Interviewer: The target is a DUF2218 domain-containing protein from Burkholderia.

Target sequence: MTARTMPNAQPAPFVSTAELTLPQADRVLFKLCKHYAIKVPVVFDEHRATVDFPYGVCRMLRTDDQLSLRCEADAADKLAQIQYVMDEHLALMSRNRQLVVEWQRA

Starting nanobody: QLQLVESGGGLVQPGGSLRLSCEASGSTLSTYLTAWYRQAPGKQRELVAWIISTGRTDYADSVKGRFTISRDNAKNTVYLQMNSLRPEDTAIYYCAAVRASTLNPKQHWGKGTPVTVSS

The two are predicted to dock like this:
């Protein structure tokens, strides 16, 4: 079996994910999307969303009170910026200042 | 101002195919996040397929593997290729777009094109 080396390969995107259980997750997703859509491009419905930040992308999927998040960026500091913004706004929209989002690098 | 006109809807049998078009005028779609939504009678509007500012595409689970979104920048048009159609795909399909990297962006909508999947 012959390995092939690809010159100038694009780096894999930096990815992190999180899973949350939130009371009234449907309301949290809606508030979050409406807020972000004022500032940045968003497509969403009652179950899913994609937020196009200047520094990367966050995708969300809601099933009942479960919210799955997947964030992607082309640099680690940009990914951290998305995580920071999501941490702040999830806490705000869920009215839970003690909310901890546990991000997993993929 | 950006205007969006959908076409290509119609009546088709289960298992059939349709290709929807969303032709844009007044601005170039390549600088927009573009999506197809659908709304069946008595249901909420749902997101079906979208293409983000980087060109990456994504789909609702219910259509993954059957529908393909694409963009032809020369024709300023976004397409939705719908294969293996099922009766539950019956809806009015809407094209929507929002300009990427714009503060306070405005969402633009087409008028919709009806799709009926029935024997």
């Amino acid at each position: 079996m012959t390995a092939r080396t690809m010159p100038n390969a694009q780096p894999a995107p930096f990815v992190s994910t999180a899973e949350l259980t939130l009371p009234q997750a449907d309301r949290v997703l809606f508030k979050l999307c409406k807020h972000y859509a004022i500032k940045v491009p968003v497509v969403f419905d009652e179950h899913r969303a994609t937020v196009d930040f200047p520094y990367g992308v966050c995708r969300m999927l809601r099933t009942d009170d479960q919210l799955s998040l997947r964030c992607e960026a082309d640099a680690a500091d940009k990914l951290a910026q998305i995580q920071y913004v999501m941490d702040e706004h999830l806490a705000l929209m869920s009215r839970n200042r003690q909310l901890v989002v546990e991000w997993q690098r993929a | 101002q950006l205007q969006l006109v959908e076409s290509g809807g119609g009546l088709v049998q289960p298992g059939g195919s349709l290709r929807l078009s969303c032709e844009a005028s007044g601005s170039t779609l390549s600088t927009y996040l573009t999506a197809w939504y659908r709304q069946a009678p008595g249901k909420q509007r749902e997101l079906v397929a979208w293409i983000i500012s980087t060109g990456r595409t994504d789909y609702a689970d219910s259509v993954k593997g059957r529908f393909t979104i694409s963009r032809d920048n020369a024709k300023n048009t976004v397409y939705l290729q719908m294969n293996s159609l099922r009766p539950e795909d019956t809806a009015i399909y809407y094209c929507a777009a929002v300009r990427a990297s714009t503060l306070n962006p405005k969402q633009h909508w087409g008028k919709g094109t009806p799709v009926t999947v029935s024997s």

Designer: Every structure here is a computed model, and every binding outcome is predicted from those models rather than measured.

Interviewer: Numbering sequentially along each chain, what does N104I in the binder's CDR3 do?

Designer: Predicted affinity is about the same, so the starting design remains the incumbent. Asn104 has no steady partner, and isoleucine only grazes the target's Ile38, probably burying too little surface to matter.

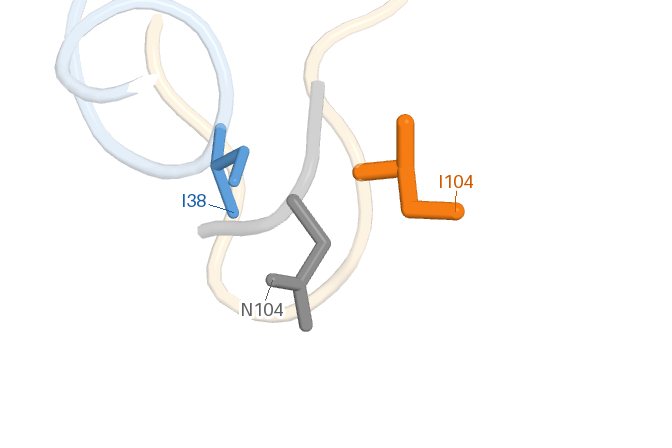
N104I beside target Ile38, with the old side chain gray, the new one orange and target residues blue. Only one of the repeated predictions is pictured each time, with dashes for its possible hydrogen bonds; only those that persist from model to model count as bonds in the text.

Interviewer: What about T28I, T54S and Q107Y, one in each CDR?

Designer: The mutant is inferior by the score. The binder's Thr28 and Thr54 have no stable contacts, and Gln107 only brushes target Val42. The mutant cannot be placed reliably, and those sparse contacts don't explain the loss.

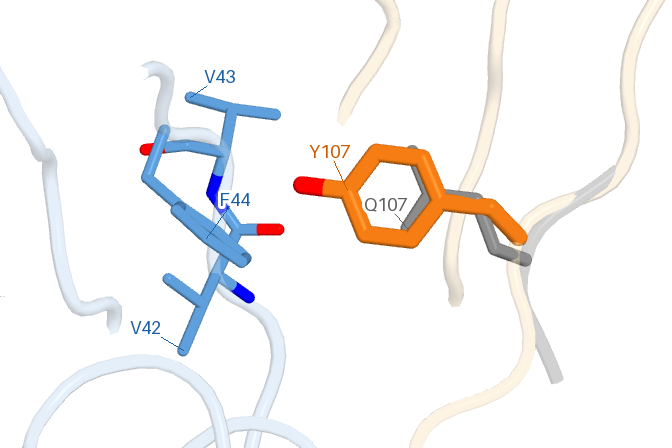
Q107Y laid onto the incumbent's pose, near target Val42, Val43 and Phe44.

Interviewer: And L33D in CDR1, with I52T and S53V in CDR2?

Designer: Predicted affinity decreases sharply. In the incumbent, Leu33 rests against target Pro41 and Val43, Ile52 meets target Val57, and Ser53 hydrogen-bonds to target Asp52. No dependable pose emerges, but making hydrophobic contacts polar while removing a bonding hydroxyl could hurt at each site.

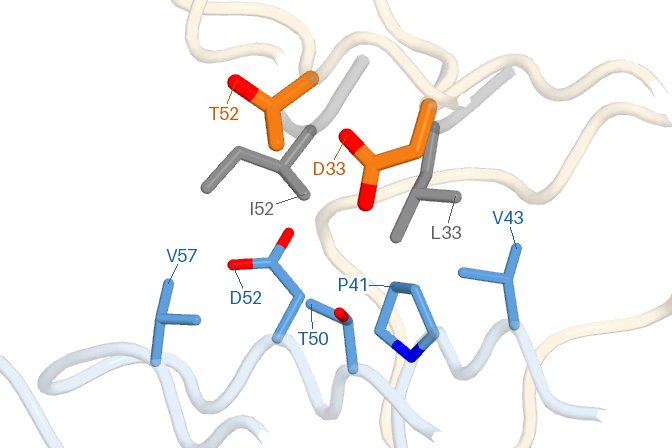
L33D and I52T overlaid on the incumbent's pose, with target Pro41, Val43 and Val57.

Interviewer: How does A35F in CDR1 fare alone?

Designer: It underperforms in silico. The binder's Ala35 lightly touches target Val43. The mutant's placement is uncertain, but a phenyl ring may simply not fit where a methyl group does.

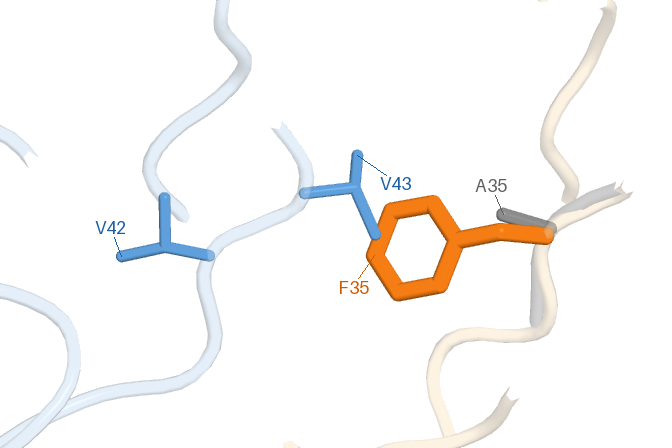
A35F laid onto the incumbent's pose beside target Val42 and Val43.

Interviewer: What happens with I52W and R56E in CDR2, plus A100M in CDR3?

Designer: This mutant is far inferior by the score and has no reliable pose. The binder's Arg56 forms a salt bridge with target Glu72, though it also lies near target Arg59. Glutamate would turn that bridge into repulsion. Meanwhile, enlarging Ile52 and Ala100 could crowd their target partners, Val57 and Pro41. These effects can't be separated.

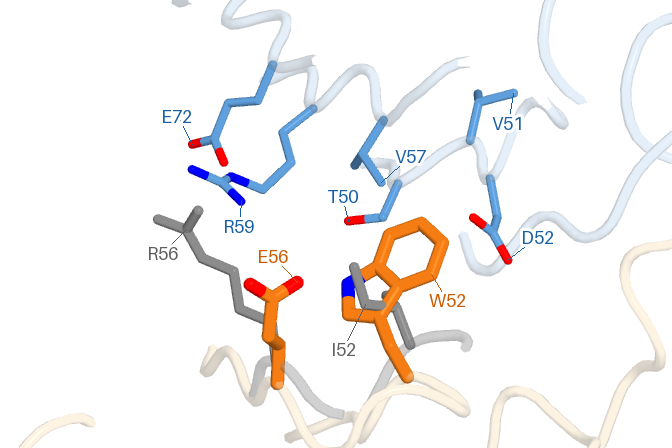
I52W and R56E on the incumbent's pose, with target Val57, Arg59 and Glu72.

Interviewer: Take L33I, W50Y and P105E, spread across the CDRs.

Designer: Predicted affinity decreases. The binder's Trp50 lies against target Val43, Arg48 and Thr50, hydrogen-bonding to the last. Leu33 covers target Pro41 and Val43, and Pro105 meets target Ile38. Reshaped side chains or a charge beside that isoleucine could loosen the fit, though no trustworthy pose confirms it.

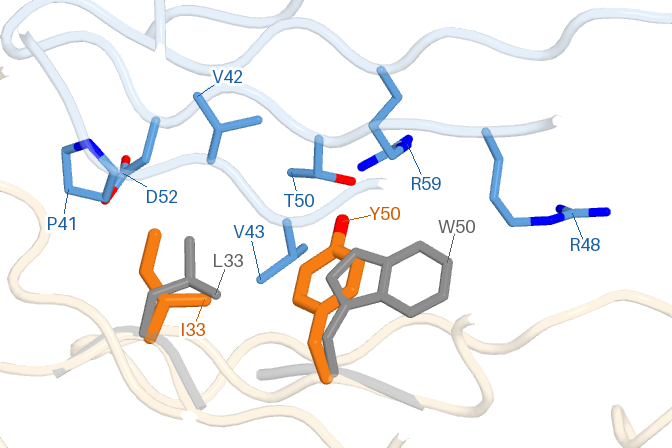
L33I and W50Y superimposed on the incumbent's pose, near target Pro41, Val43, Arg48 and Thr50.

Interviewer: What does D58Q in CDR2 do by itself?

Designer: It underperforms badly in silico. The binder's Asp58 sits against target Arg59 in a salt bridge. Glutamine is longer and neutral, and the mutant finds no convincing placement. With only one change, the inference is fairly direct: a short, acidic side chain matters here.

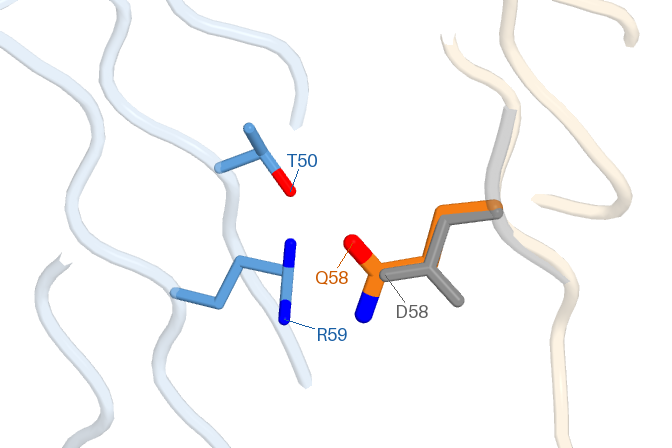
D58Q laid onto the incumbent's pose, with target Thr50 and Arg59.

Interviewer: And L103R in CDR3?

Designer: Predicted affinity increases greatly, and this mutant becomes the incumbent. Leu103 only skims target Ile38, and arginine has no steady partner, so contacts don't explain the gain. A charged side chain may suit a mostly exposed position better than a greasy one.

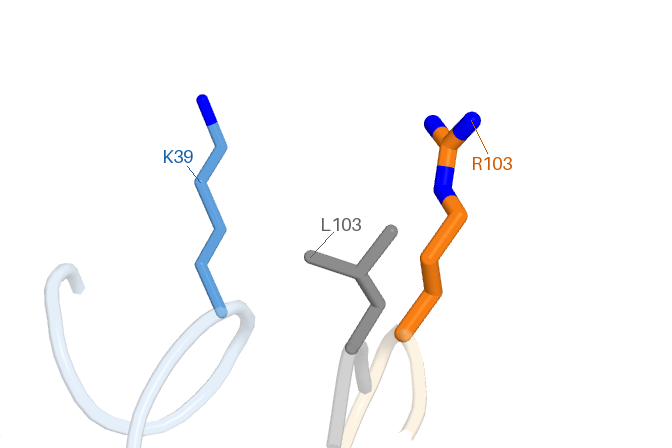
L103R shown with target Lys39.

Interviewer: With Arg103 carried forward, how do W50I, D58Q and P105H fare?

Designer: They are far inferior by the score, with no settled pose. The binder gives up Trp50's broad contact and Asp58's bridge to target Arg59, along with Pro105's light touch on target Ala37, Ile38 and Lys39. Since D58Q is damaging alone, it may be enough to explain this.

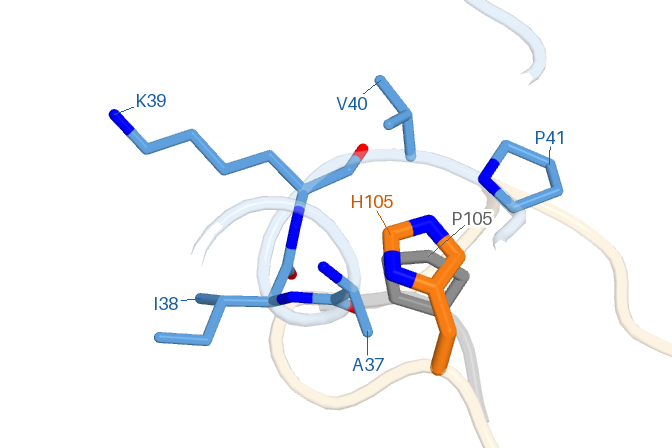
P105H beside the target stretch from Ala37 to Pro41.

Interviewer: What about W50A and G55M in CDR2, with V98H in CDR3?

Designer: The modelled interface deteriorates severely. Ala50 still reaches target Val43 but loses Arg48 and Thr50, while Met55, like the glycine, has no lasting contact. His98 trades valine's packing against target Pro41 for a hydrogen bond to the backbone of target Val42. Elsewhere, binder Ile52 and Asp58 pick up target Thr50, and Arg56 meets target Val57. Apparently these additions don't make up for the lost packing.

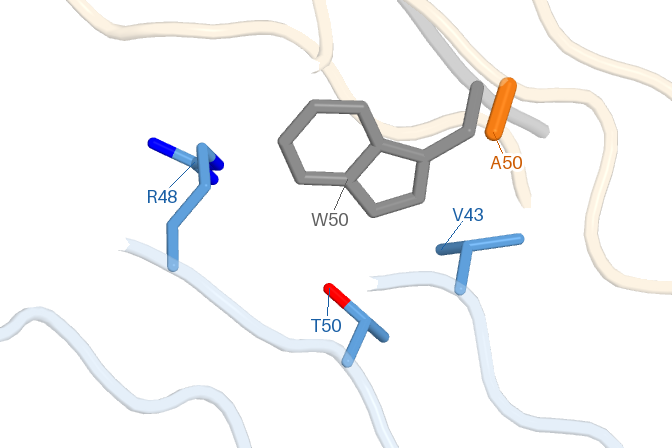
W50A with target Val43, Arg48 and Thr50.

Interviewer: And L33K, I52T and A100V together?

Designer: Predicted affinity decreases steeply, and the pose is unresolved. Lysine brings charge to Leu33's hydrophobic spot on target Pro41 and Val43. Threonine offers target Val57 less nonpolar surface than Ile52 does, and valine adds bulk where Ala100 meets target Pro41. Any of these could contribute.

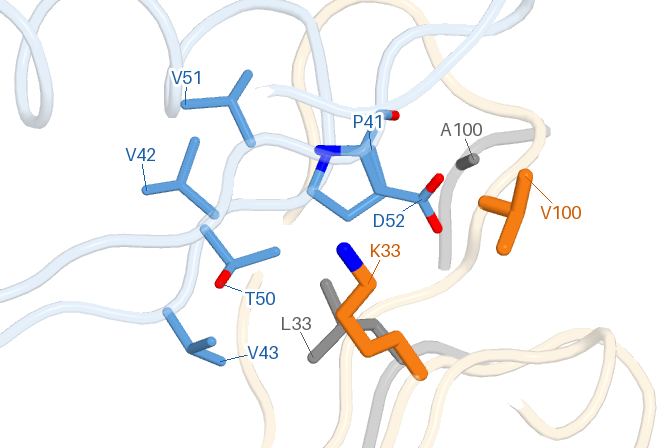
L33K and A100V overlaid on the incumbent's pose, near target Pro41, Val42 and Val43.

Interviewer: What if the changes all fall in CDR2: S53G, G55L and R56N?

Designer: That mutant underperforms by a wide margin in silico. Gly53 loses serine's hydrogen bonding to target Asp52, Asn56 loses the salt bridge to target Glu72, and Leu55 finds no partner. Binder Ile52 gains target Thr50, but Ala35 slips off target Val43. Losing the polar links to the target's acidic residues is a plausible cause.

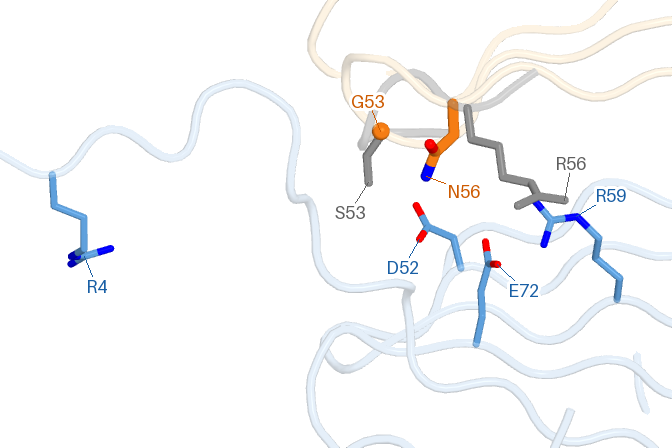
R56N and S53G with target Asp52, Arg59 and Glu72.

Interviewer: How about G55W in CDR2, with P105E and Q107Y in CDR3?

Designer: It is inferior by the score. Trp55 grazes target Asn8 and Gln10, while Glu105 loses proline's light contact with the target helix. Tyr107 turns a glancing touch into a hydrogen bond to target Val42's backbone. Binder Ile52, Ala100 and Lys106 gain packing on target Thr50, Lys39 and Ala37 respectively, while Ala35 loses target Val43. These mixed shifts give no clear explanation, though removing proline may loosen the loop.

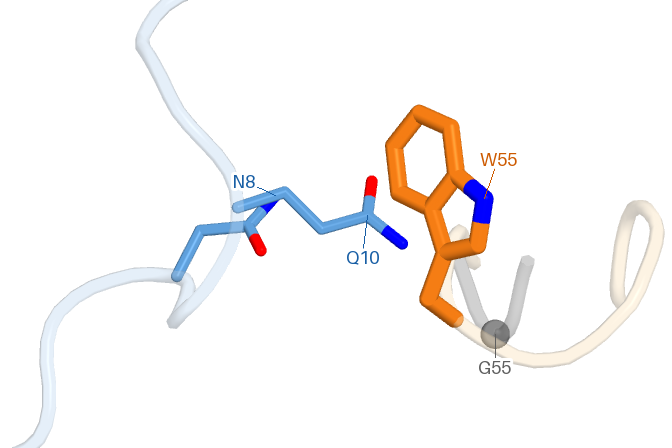
G55W near target Asn8 and Gln10.

Interviewer: What comes of W50P and Y59L in CDR2, with N104S in CDR3?

Designer: The modelled interface improves greatly, and all three changes pass into the new incumbent. Of tryptophan's target partners, Pro50 keeps only Thr50, without the hydrogen bond. Leu59 brushes target Arg48, where tyrosine had no steady contact. Ser104 hydrogen-bonds to the backbone of target Ile38, a residue asparagine only grazed.

The binder's Asp58 also switches its salt bridge from target Arg59 to Arg48. Removing the bulky indole may let the surfaces settle differently, but no single change can take the credit.

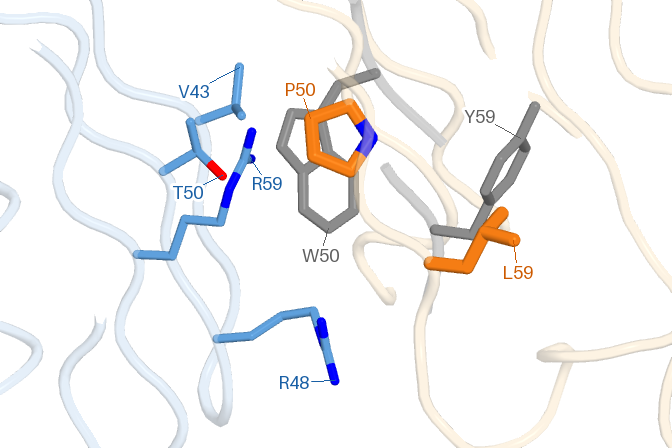
W50P and Y59L with target Val43, Arg48, Thr50 and Arg59.

Interviewer: From that incumbent, what do A35G, D58S and P105I do?

Designer: Predicted affinity decreases heavily, leaving no credible pose. Glycine removes Ala35's methyl from target Val43, serine cannot reproduce Asp58's salt bridge to target Arg48, and isoleucine replaces a proline now nestled against target Lys39 and Val40. The lost charge is a likely contributor, given D58Q.

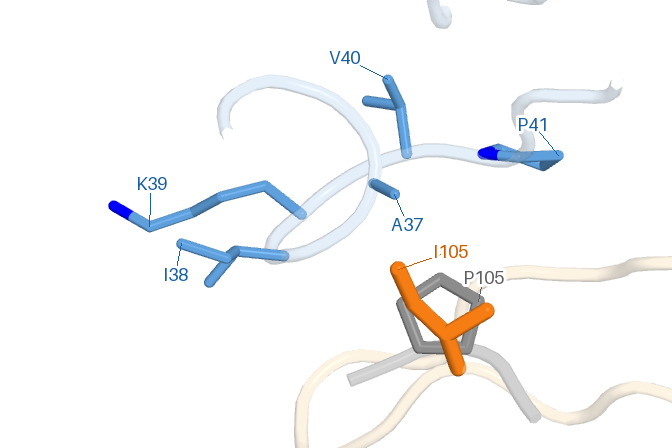
P105I beside target Ile38, Lys39 and Val40.

Interviewer: And L33D on its own?

Designer: By the score, it is far inferior. The binder's Leu33 now lies across target Pro41, Val42 and Val43. The mutant can't be positioned with confidence, but aspartate would presumably lose that packing and pay to shed its water against a nonpolar patch.

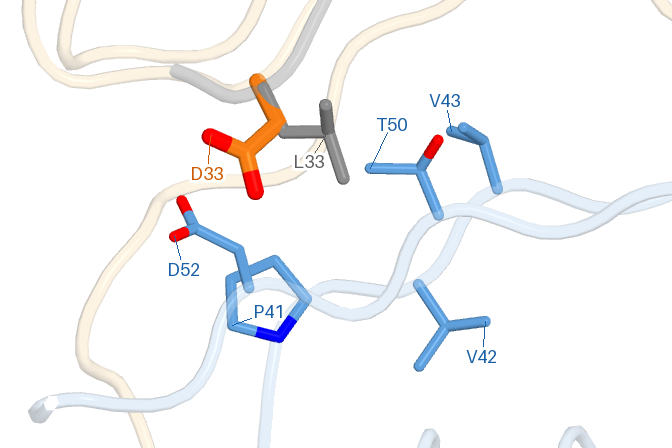
L33D laid onto the incumbent's pose, with target Pro41, Val42 and Val43.

Interviewer: What about L33E, combined with T54S and V98L?

Designer: The mutant strongly underperforms in silico, and its pose is uncertain. Glutamate again puts charge at that patch, so extra length seems no remedy. The binder's Thr54 has no steady contact to lose, while leucine might disturb Val98's fit against target Pro41.

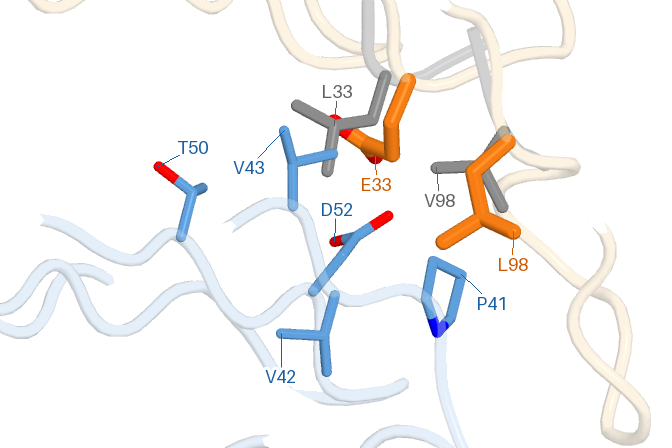
L33E and V98L near target Pro41, Val42 and Val43.

Interviewer: How does S104Y in CDR3 compare?

Designer: Predicted affinity is essentially unchanged, so serine stays. Tyrosine gives up the hydrogen bond to target Ile38's backbone and merely brushes that residue. This suggests the bond is dispensable.

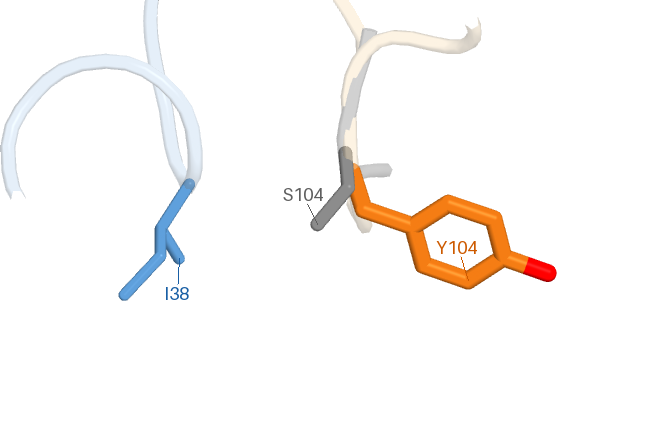
S104Y beside target Ile38.

Interviewer: Which design is best overall?

Designer: The one carrying W50P, Y59L, L103R and N104S. It far outperforms the start in silico, and its interface is modelled with confidence.

Its sequence: QLQLVESGGGLVQPGGSLRLSCEASGSTLSTYLTAWYRQAPGKQRELVAPIISTGRTDLADSVKGRFTISRDNAKNTVYLQMNSLRPEDTAIYYCAAVRASTRSPKQHWGKGTPVTVSS

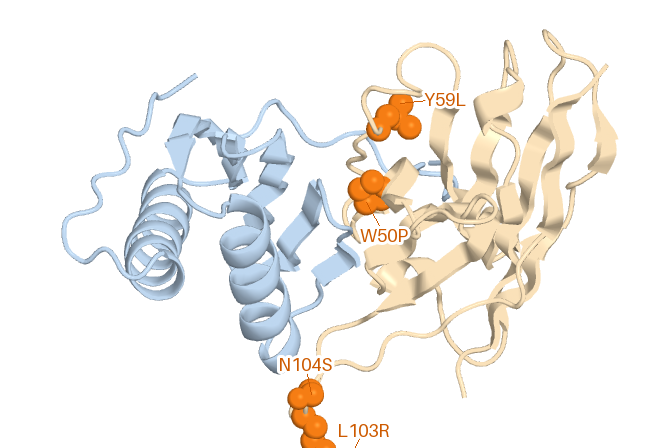
The whole final complex, with the target pale blue, the binder pale orange and side chains differing from the start as orange spheres.

Interviewer: So what does this target want from a binder?

Designer: The predictions favor nonpolar cover for the target's Pro41 to Val43, supplied by the binder's Leu33, a small Ala35, Val98 and Ala100. They also favor an acidic Asp58 facing target Arg48 and Arg59. Single changes make the clearest case for binder positions 33, 35 and 58. Combined changes suggest keeping hydrophobic Ile52 against target Val57, positive Arg56 paired with target Glu72, and Pro105 beside target Lys39 and Val40.

The modelled framework contributes too, although no mutant tests it. Tyr37 and Leu47 hydrogen-bond to target Phe44 and Asp45 respectively, and Gln44 rests on target Glu46.

Arginine is favored over leucine at binder position 103, and Pro50 with Leu59 is favored as part of a group, while position 104 is tolerant. The predictions argue against charge at 33, bulk at 35 and a neutral residue at 58, and against giving up the established packing and salt bridges just to add contacts elsewhere.